The binder, a nanobody, covers a largely helical surface on a bacterial four helix bundle protein, where a hydrophobic patch lies beside positively charged side chains.

Target: MNKEELKARTKKYALRVIKLVEALPKTTTGRTIGNQLIRSGTSIGANYRAALRARSKLEFIAKLGIVVEEADESAFWLEIIITTSEGQSEKVF

Starting nanobody: QVQLVESGGGLVQVGGSLRLSCVVSGSVGIVVGIGWYRQAPGKRREMVADISSKGKLTYAGSVKGRFTISRDNAKKTSYLQMNNVKPEDTGVYYCRLETIRDYWGQGTQVTVSS

Backbone model:
């Protein structure tokens, strides 16, 4: 996967995260988890783009570490949302 | 396991009407929206109509005023009411359920004849 492909995929992911968060219930839980997911999910692409601007190999590797951390965090929040919402789909759909 | 099953396709005369149904089964989680896409022979699949989980309706310009998307949450079903159909409406119609991932139905053929 080349740089342009990964830039596009991380942007697409961020946009889908935003759409998903907008669909969450307007509850304390929905807002709190949604805020965490938006921050982490949009940060993946932002930090990847920052990594591409690194001035050294060491800086690049360090910034990629941040990308991985944000990706793992967003996956965790998605898992929580999916798990807690499975029994409630009848109202939303 | 999430499944989408379209029905209601078939042959319809120009100017006629047809109603498509998409029944969603399985545990779907958070739904972002449900919509209808179509693909004519030799063309790319295109959006026809969409209804978001909050009820926002979006239509392709070519069907606006003629088609109506709706949903029945109790039946987990989306409907596409096609009125005043035209030859260019011919194609395979697909139901799309958007969550964090996309689910698609098998498609149902609509053929508009003169």
């Amino acid at each position: 996967m080349n740089k342009e492909e990964l830039k596009a995929r991380t942007k697409k992911y961020a946009l889908r995260v935003i759409k998903l968060v907008e669909a969450l219930p307007k509850t304390t839980t929905g807002r709190t988890i949604g805020n965490q997911l938006i921050r982490s999910g949009t940060s993946i692409g932002a930090n990847y783009r920052a990594a591409l601007r690194a001035r050294s190999k060491l800086e690049f590797i360090a910034k990629l570490g941040i990308v991985v951390e944000e990706a793992d965090e967003s996956a965790f929040w998605l898992e929580i949302i999916i798990t807690t919402s499975e029994g409630q789909s009848e109202k939303v759909f | 396991q999430v499944q989408l099953v379209e029905s209601g396709g078939g042959l319809v005369q120009v100017g006629g009407s047809l109603r498509l149904s998409c029944v969603v089964s399985g545990s779907v989680g958070i739904v972002v929206g449900i919509g209808w896409y179509r693909q004519a022979p030799g063309k790319r699949r295109e959006m026809v109509a969409d209804i978001s989980s909050k009820g926002k309706l979006t239509y392709a310009g070519s069907v606006k005023g003629r088609f109506t998307i709706s949903r029945d949450n109790a039946k987990k079903t989306s409907y596409l009411q096609m009125n005043n159909v035209k030859p260019e409406d011919t194609g395979v119609y697909y139901c799309r359920l958007e969550t964090i991932r996309d689910y698609w139905g098998q498609g149902t053929q609509v053929t508009v004849s003169s």

Positions are numbered sequentially along each chain, not by an antibody scheme. The binder's CDR1 and CDR3 loops rest on the target's L20, L24 and L78, acidic CDR3 residues pair with the target's R16 and K19, and CDR1 and framework residues gather around the target's F93. All structures and effects described here are computed predictions, plausible but untested by experiment.

Each mutant is built on the working design, the best so far, and replaces it only if predicted to bind better.

We begin in the binder's CDR3 with R to K at position 101 and D to E at position 102. R101 grazes the target's R16, and D102 forms a salt bridge with it. Predicted binding is about level with the starting design. K101 still grazes R16, while E102 has no stable partner, suggesting that this salt bridge is dispensable.

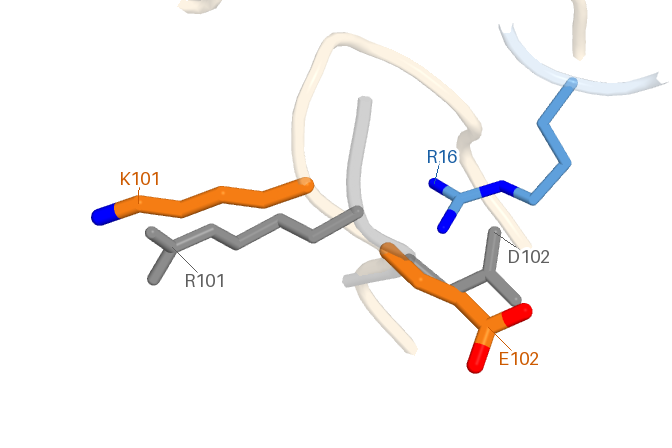
R to K at 101 and D to E at 102 near the target's R16, with old side chains gray, new ones orange and target residues blue. Each close-up shows one of several predicted models, with close polar atoms joined by dashes; only those that persist from model to model count as bonds in the text.

The next mutant pairs V to D at position 31, in CDR1, with I to E at position 100, in CDR3. V31 lies against the target's F93, and I100 against its L20 and L78. Predicted recognition of the target is poorer, and the model cannot place the mutant reliably. Burying carboxylates against hydrophobic residues is probably costly, though either mutation could be responsible.

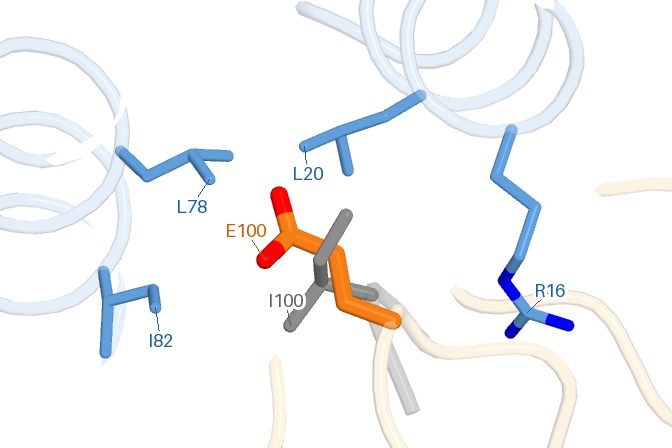
I to E at 100, overlaid on the earlier design's pose, with the target's R16, L20, L78 and I82.

Now take I to Y at position 30 and I to W at position 34, both in CDR1. I30 touches the target's L20 and L24, and I34 its F93. Our model estimates that the pair diminishes binding. The binder's placement becomes uncertain, perhaps because one or both aromatic rings are too bulky.

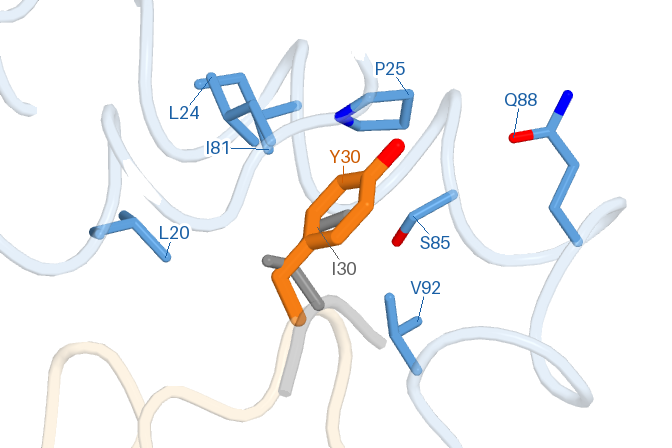
I to Y at 30, with the target's L20, L24, I81 and S85.

Consider G to R at position 29 and R to G at position 101. The binder's G29 brushes the target's S89, and its R101 brushes R16. Predicted affinity stays about as it is, although no dependable pose emerges. Neither original residue makes much contact, which may explain the indifference.

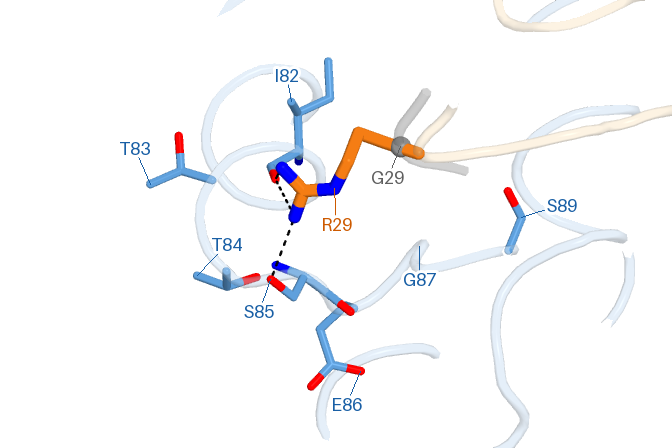
G to R at 29, with the target's S85, E86, G87 and S89.

I to N at position 30, on its own, alters the CDR1 side chain resting on the target's L20 and L24. Predicted binding is down, and the pose is unresolved. Asparagine is close to isoleucine in size but polar, so the likely cause is lost hydrophobic packing.

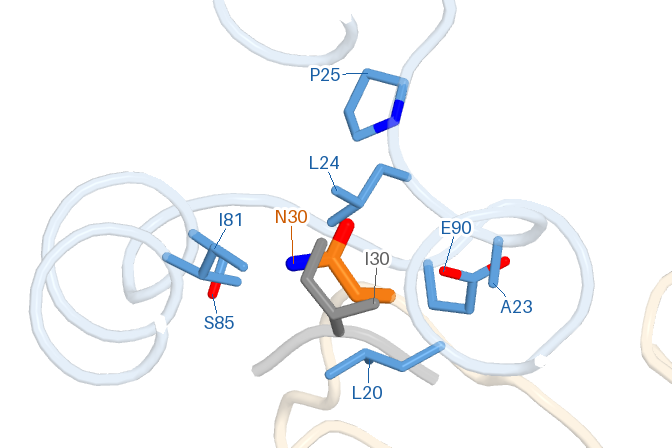
I to N at 30, with the target's L20, A23, L24 and I81.

Another mutant combines I to N at position 34, R to Q at position 96 and I to V at position 100. I34 contacts the target's F93, R96 sits near the like-charged R16, and I100 contacts L20 and L78. Predicted recognition is roughly equal to that of the working design. With no trustworthy pose, we cannot tell whether the mutations are individually neutral or cancel out.

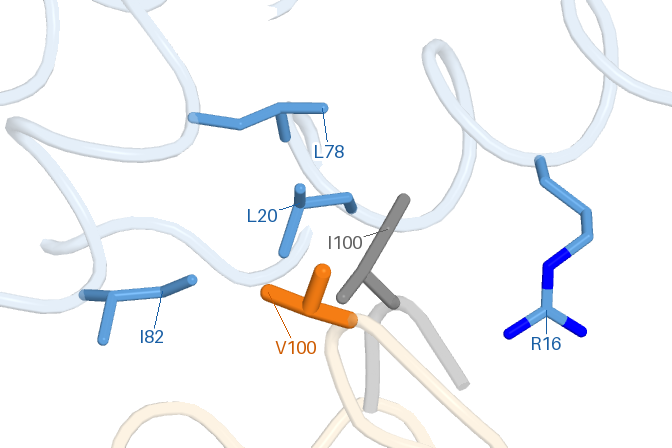
I to V at 100, with the target's R16, L20, L78 and I82.

Within CDR3, we try E to N at position 98, I to L at position 100 and R to G at position 101. E98 forms salt bridges with the target's R16 and K19, I100 meets L20 and L78, and R101 only skims R16. The model estimates reduced binding and leaves the pose in doubt. Removing the acid is a plausible cause, but the other mutations may contribute.

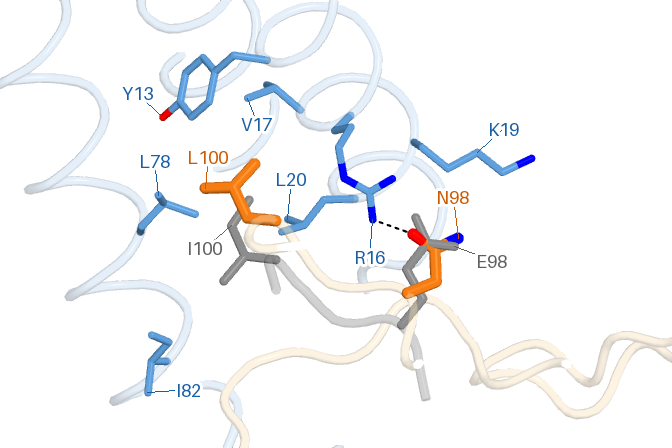
I to L at 100 and E to N at 98, with the target's R16, K19, L20 and L78.

Next come E to D at position 98 and D to G at position 102. Both original acids pair with the target's R16, and E98 also reaches K19. Predicted affinity is essentially unchanged. The shorter D98 keeps the bridge to R16 but not to K19, and G102 makes no lasting contact. The binder seems to tolerate fewer charge pairs in this combination.

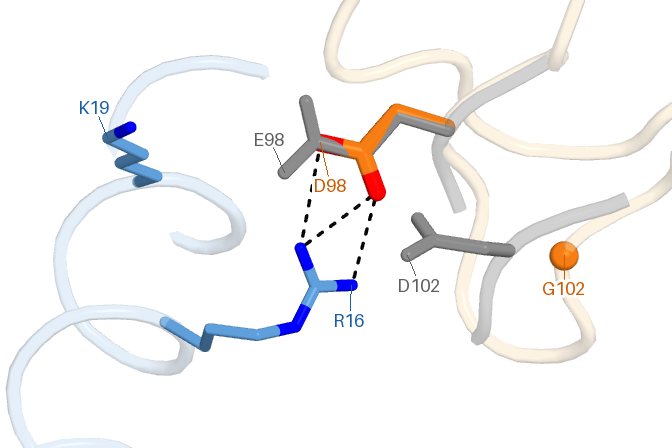
E to D at 98 and D to G at 102, with the target's R16 and K19.

In CDR1, take S to G at position 27 and I to G at position 30. S27 has no regular partner, whereas I30 sits on the target's L20 and L24. Modelled binding falls, with no clear docking position. Glycine removes the hydrophobic side chain at 30, and the added flexibility may also loosen the loop.

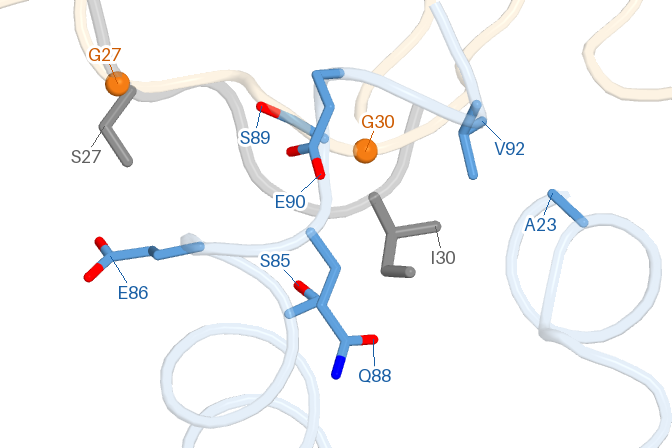
I to G at 30 and S to G at 27, overlaid on the earlier design's pose, with the target's A23, S85, E86 and S89.

E to D at position 98 now appears alone, shortening the acid that bridges to the target's R16 and K19. Predicted recognition is poorer, and the pose is unreliable. Shorter reach may matter, but the same mutation was tolerated alongside glycine at 102, a difference the contacts do not explain.

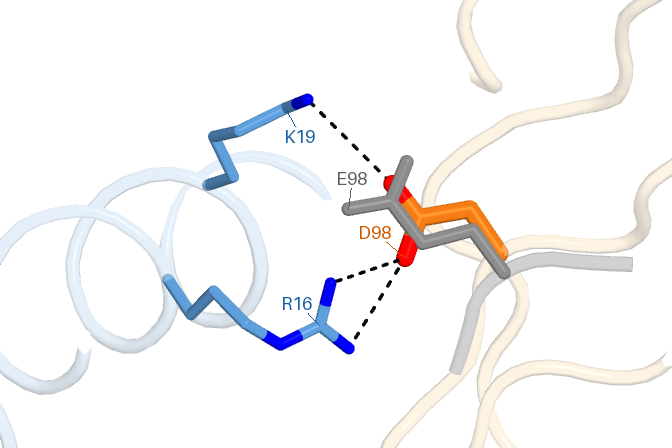
E to D at 98, with the target's R16 and K19.

I to V at position 100, also alone, trims the CDR3 side chain lying on the target's L20 and L78. Our model estimates that it boosts binding, and this mutant becomes the working design. V100 keeps L20 and touches I82 in place of L78. The smaller branched side chain may seat more comfortably between the helices, a benefit possibly masked earlier by the mutations at 34 and 96.

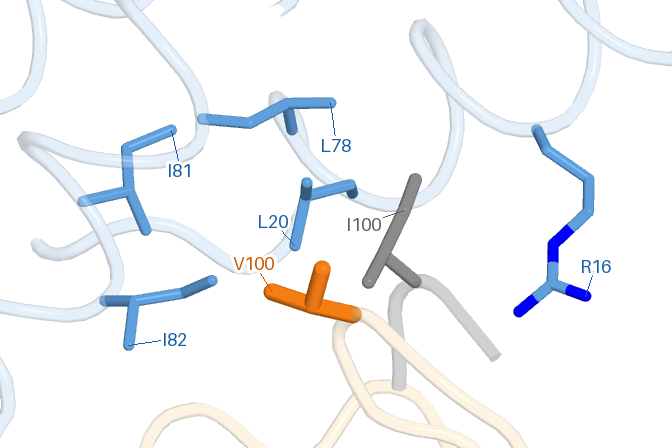
I to V at 100, with the target's L20, L78, I81 and I82.

To this design we add G to H at position 29, I to W at position 34 and T to Y at position 99. G29 lightly touches the target's S85 and S89, I34 leans on F93, and T99 grazes R16. Predicted affinity weakens sharply, and the model finds no convincing arrangement. Every replacement is larger, so crowding is plausible. Tryptophan at 34 has now featured in two setbacks, though never alone.

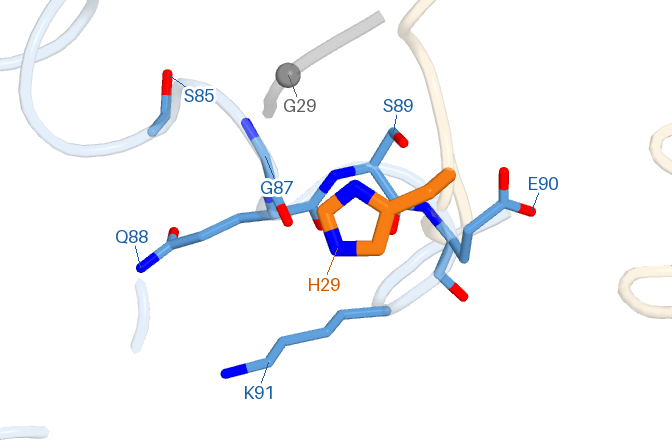
G to H at 29, overlaid on the earlier design's pose, with the target's S85, G87, S89 and E90.

D to Y at position 102 replaces a CDR3 acid that is salt-bridged to the target's R16. Predicted binding is about flat, so the mutation is not kept. Y102 lies against R16 and hydrogen-bonds to it, as does the backbone of the binder's V100. Meanwhile the binder's K54 loses its hydrogen bond to the backbone of the target's E22, and R96 is no longer close to R16. Gains and losses appear to balance.

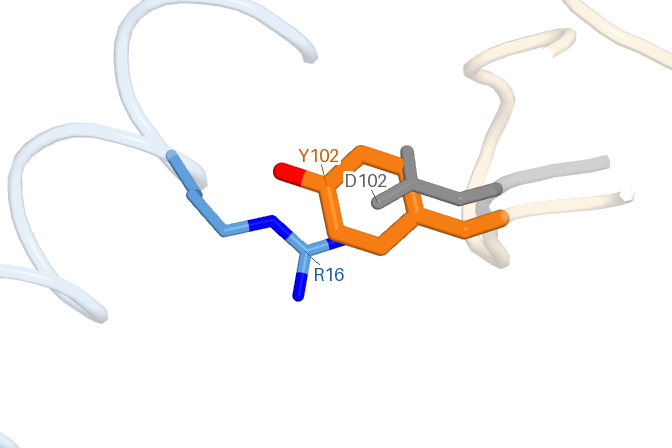
D to Y at 102, with the target's R16.

The following mutant joins V to T at position 28, R to F at position 101 and D to Y at position 102. V28 just reaches the target's S89, R101 skims R16, and D102 pairs with R16. Predicted recognition is greatly improved, and all three mutations enter the working design.

F101 now packs against the target's I82, and T28 brushes E90. Y102 and the V100 backbone engage R16 as in the previous mutant, while the binder's R96 trades R16 for K19 as its like-charged neighbor. Since tyrosine alone changed little, the new hydrophobic contact from F101 is an attractive explanation, but T28 or the combination could also matter.

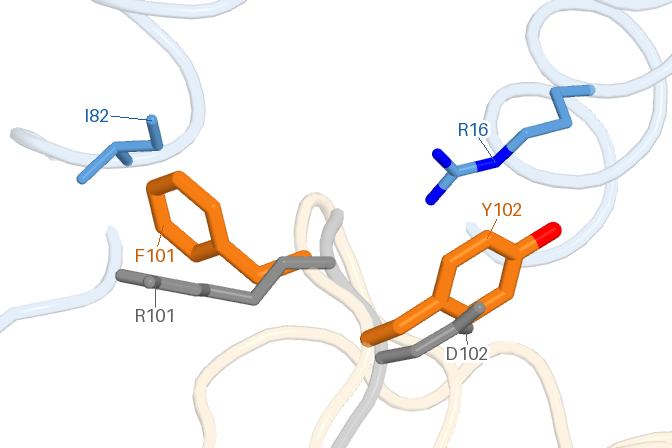
D to Y at 102 and R to F at 101, with the target's R16 and I82.

We turn to V to L at position 32 and E to S at position 98. The binder's V32 rests on the target's K19 and L20, and its E98 bridges to R16 and K19. The model estimates a large loss of binding and cannot settle on a pose. Serine gives up the charge pairing and leucine may overfill valine's space, but the effects cannot be separated.

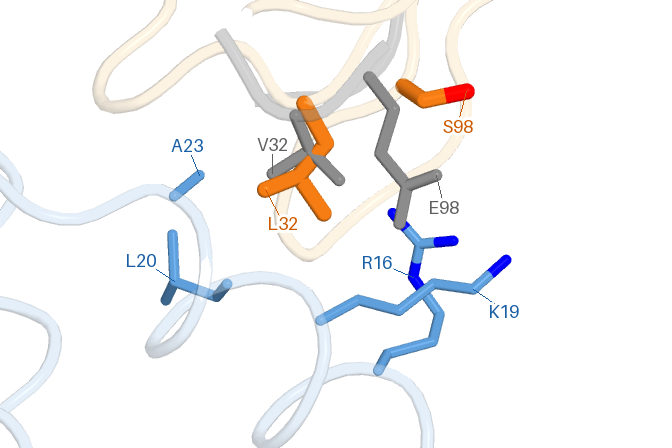
V to L at 32 and E to S at 98, with the target's R16, K19, L20 and A23.

Now consider I to L at position 30, in CDR1, and S to T at position 52, in CDR2. I30 currently touches the target's L20, A23, L24 and P25, while S52 has no consistent contact. Predicted affinity improves, and both mutations are carried forward.

L30 packs against A23, L24 and I81, with its backbone hydrogen-bonding to S85, and T52 grazes K19. The binder's V32 and K54 gain contact with A23, its D50 forms a salt bridge with K19, and K54 no longer lies near the target's positive K26. Hydrogen bonds from the binder's T99 backbone and Y102 to R16 are lost. The binder seems to settle into a better fit around A23 and K19, which cannot be credited to either mutation alone.

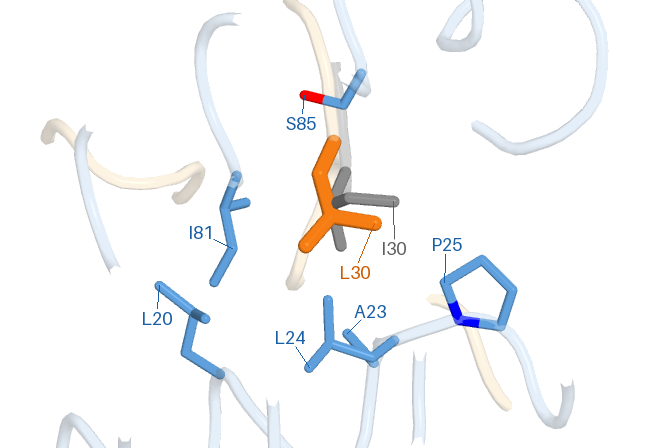
I to L at 30, with the target's A23, L24, I81 and S85.

In CDR1, we try S to A at position 27 and G to A at position 33. S27 skims the target's E86, G87 and S89, and G33 has no persistent partner. Predicted binding is up, and the pair joins the working design. A27 only brushes S89, A33 only brushes K19, and the binder's E98 loses its bridge to R16. These contacts do not explain the gain, though alanine in place of glycine may steady the loop.

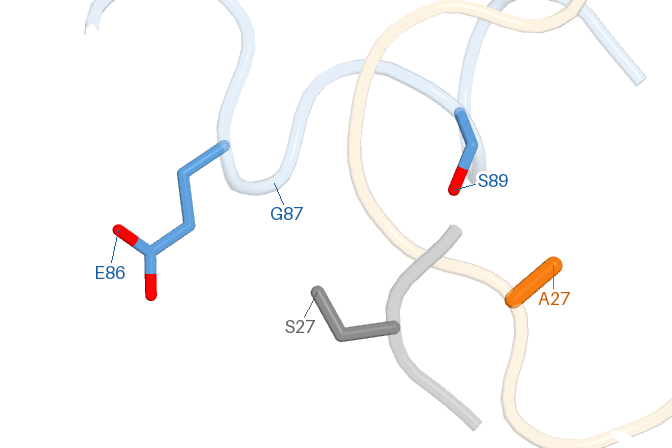
S to A at 27, with the target's E86, G87 and S89.

Take L to K at position 30 together with Y to K at position 102. In the working design, L30 lies on the target's L20, A23 and L24 and bonds through its backbone to S85, while Y102 lies against R16. Predicted recognition is far poorer, with no credible pose. One lysine would bring charge into the hydrophobic patch and the other would face a positive arginine, so either could be at fault.

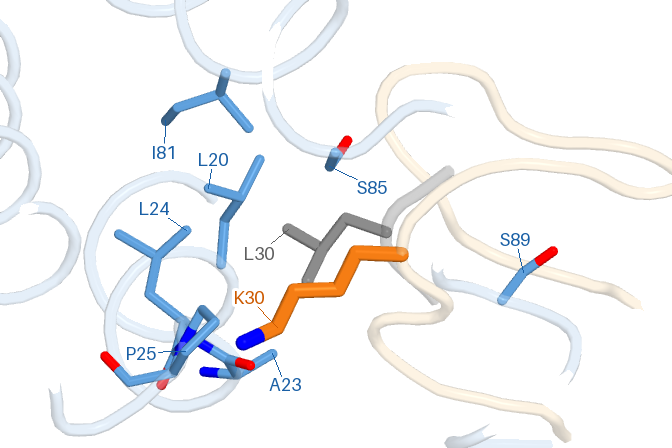
L to K at 30, overlaid on the earlier design's pose, with the target's L20, A23, L24 and S85.

The best design overall is the working design that gained the alanines. It carries A27, T28, L30, A33, T52, V100, F101 and Y102, has a confidently modelled interface, and is predicted to bind far better than the starting nanobody.

Final nanobody: QVQLVESGGGLVQVGGSLRLSCVVSGATGLVVAIGWYRQAPGKRREMVADITSKGKLTYAGSVKGRFTISRDNAKKTSYLQMNNVKPEDTGVYYCRLETVFYYWGQGTQVTVSS

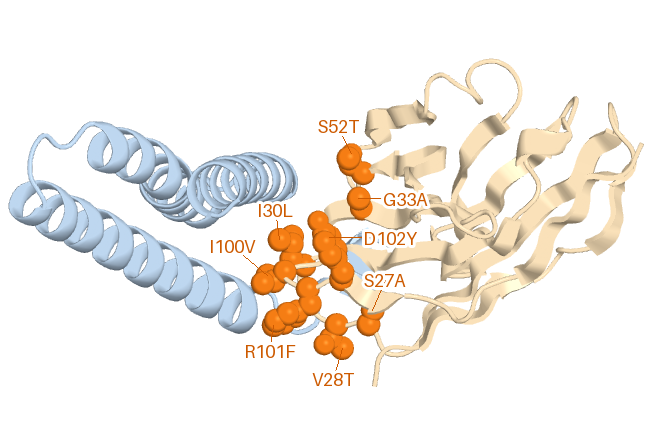
The whole final complex, with the target pale blue, the binder pale orange and side chains that differ from the start as orange spheres.

Against this target, the predictions favor well-fitted hydrophobic side chains over the patch formed by L20, A23, L24 and I82. On the binder, that means leucine or isoleucine at 30 and valine at 32 and 100, with phenylalanine at 101 extending the cover over I82. The target's F93 is enclosed by the binder's V24, I34, R71, N73 and K76, all retained from the start.

At the positive edge, the predictions favor keeping glutamate at binder position 98, which joins D50 in pairing with the target's K19. The target's R16 need not have a salt bridge, and is met instead by the binder's Y102 ring and V100 backbone.

The choices to avoid are polar or charged residues facing the hydrophobic patch, glycine or a bulky ring at 30, tryptophan at 34, and loss of the acid at 98. Most of these warnings come from combined mutations with uncertain poses. The isolated comparisons give the clearest guidance: the predictions prefer isoleucine to asparagine at 30, glutamate to aspartate at 98, and valine to isoleucine at 100.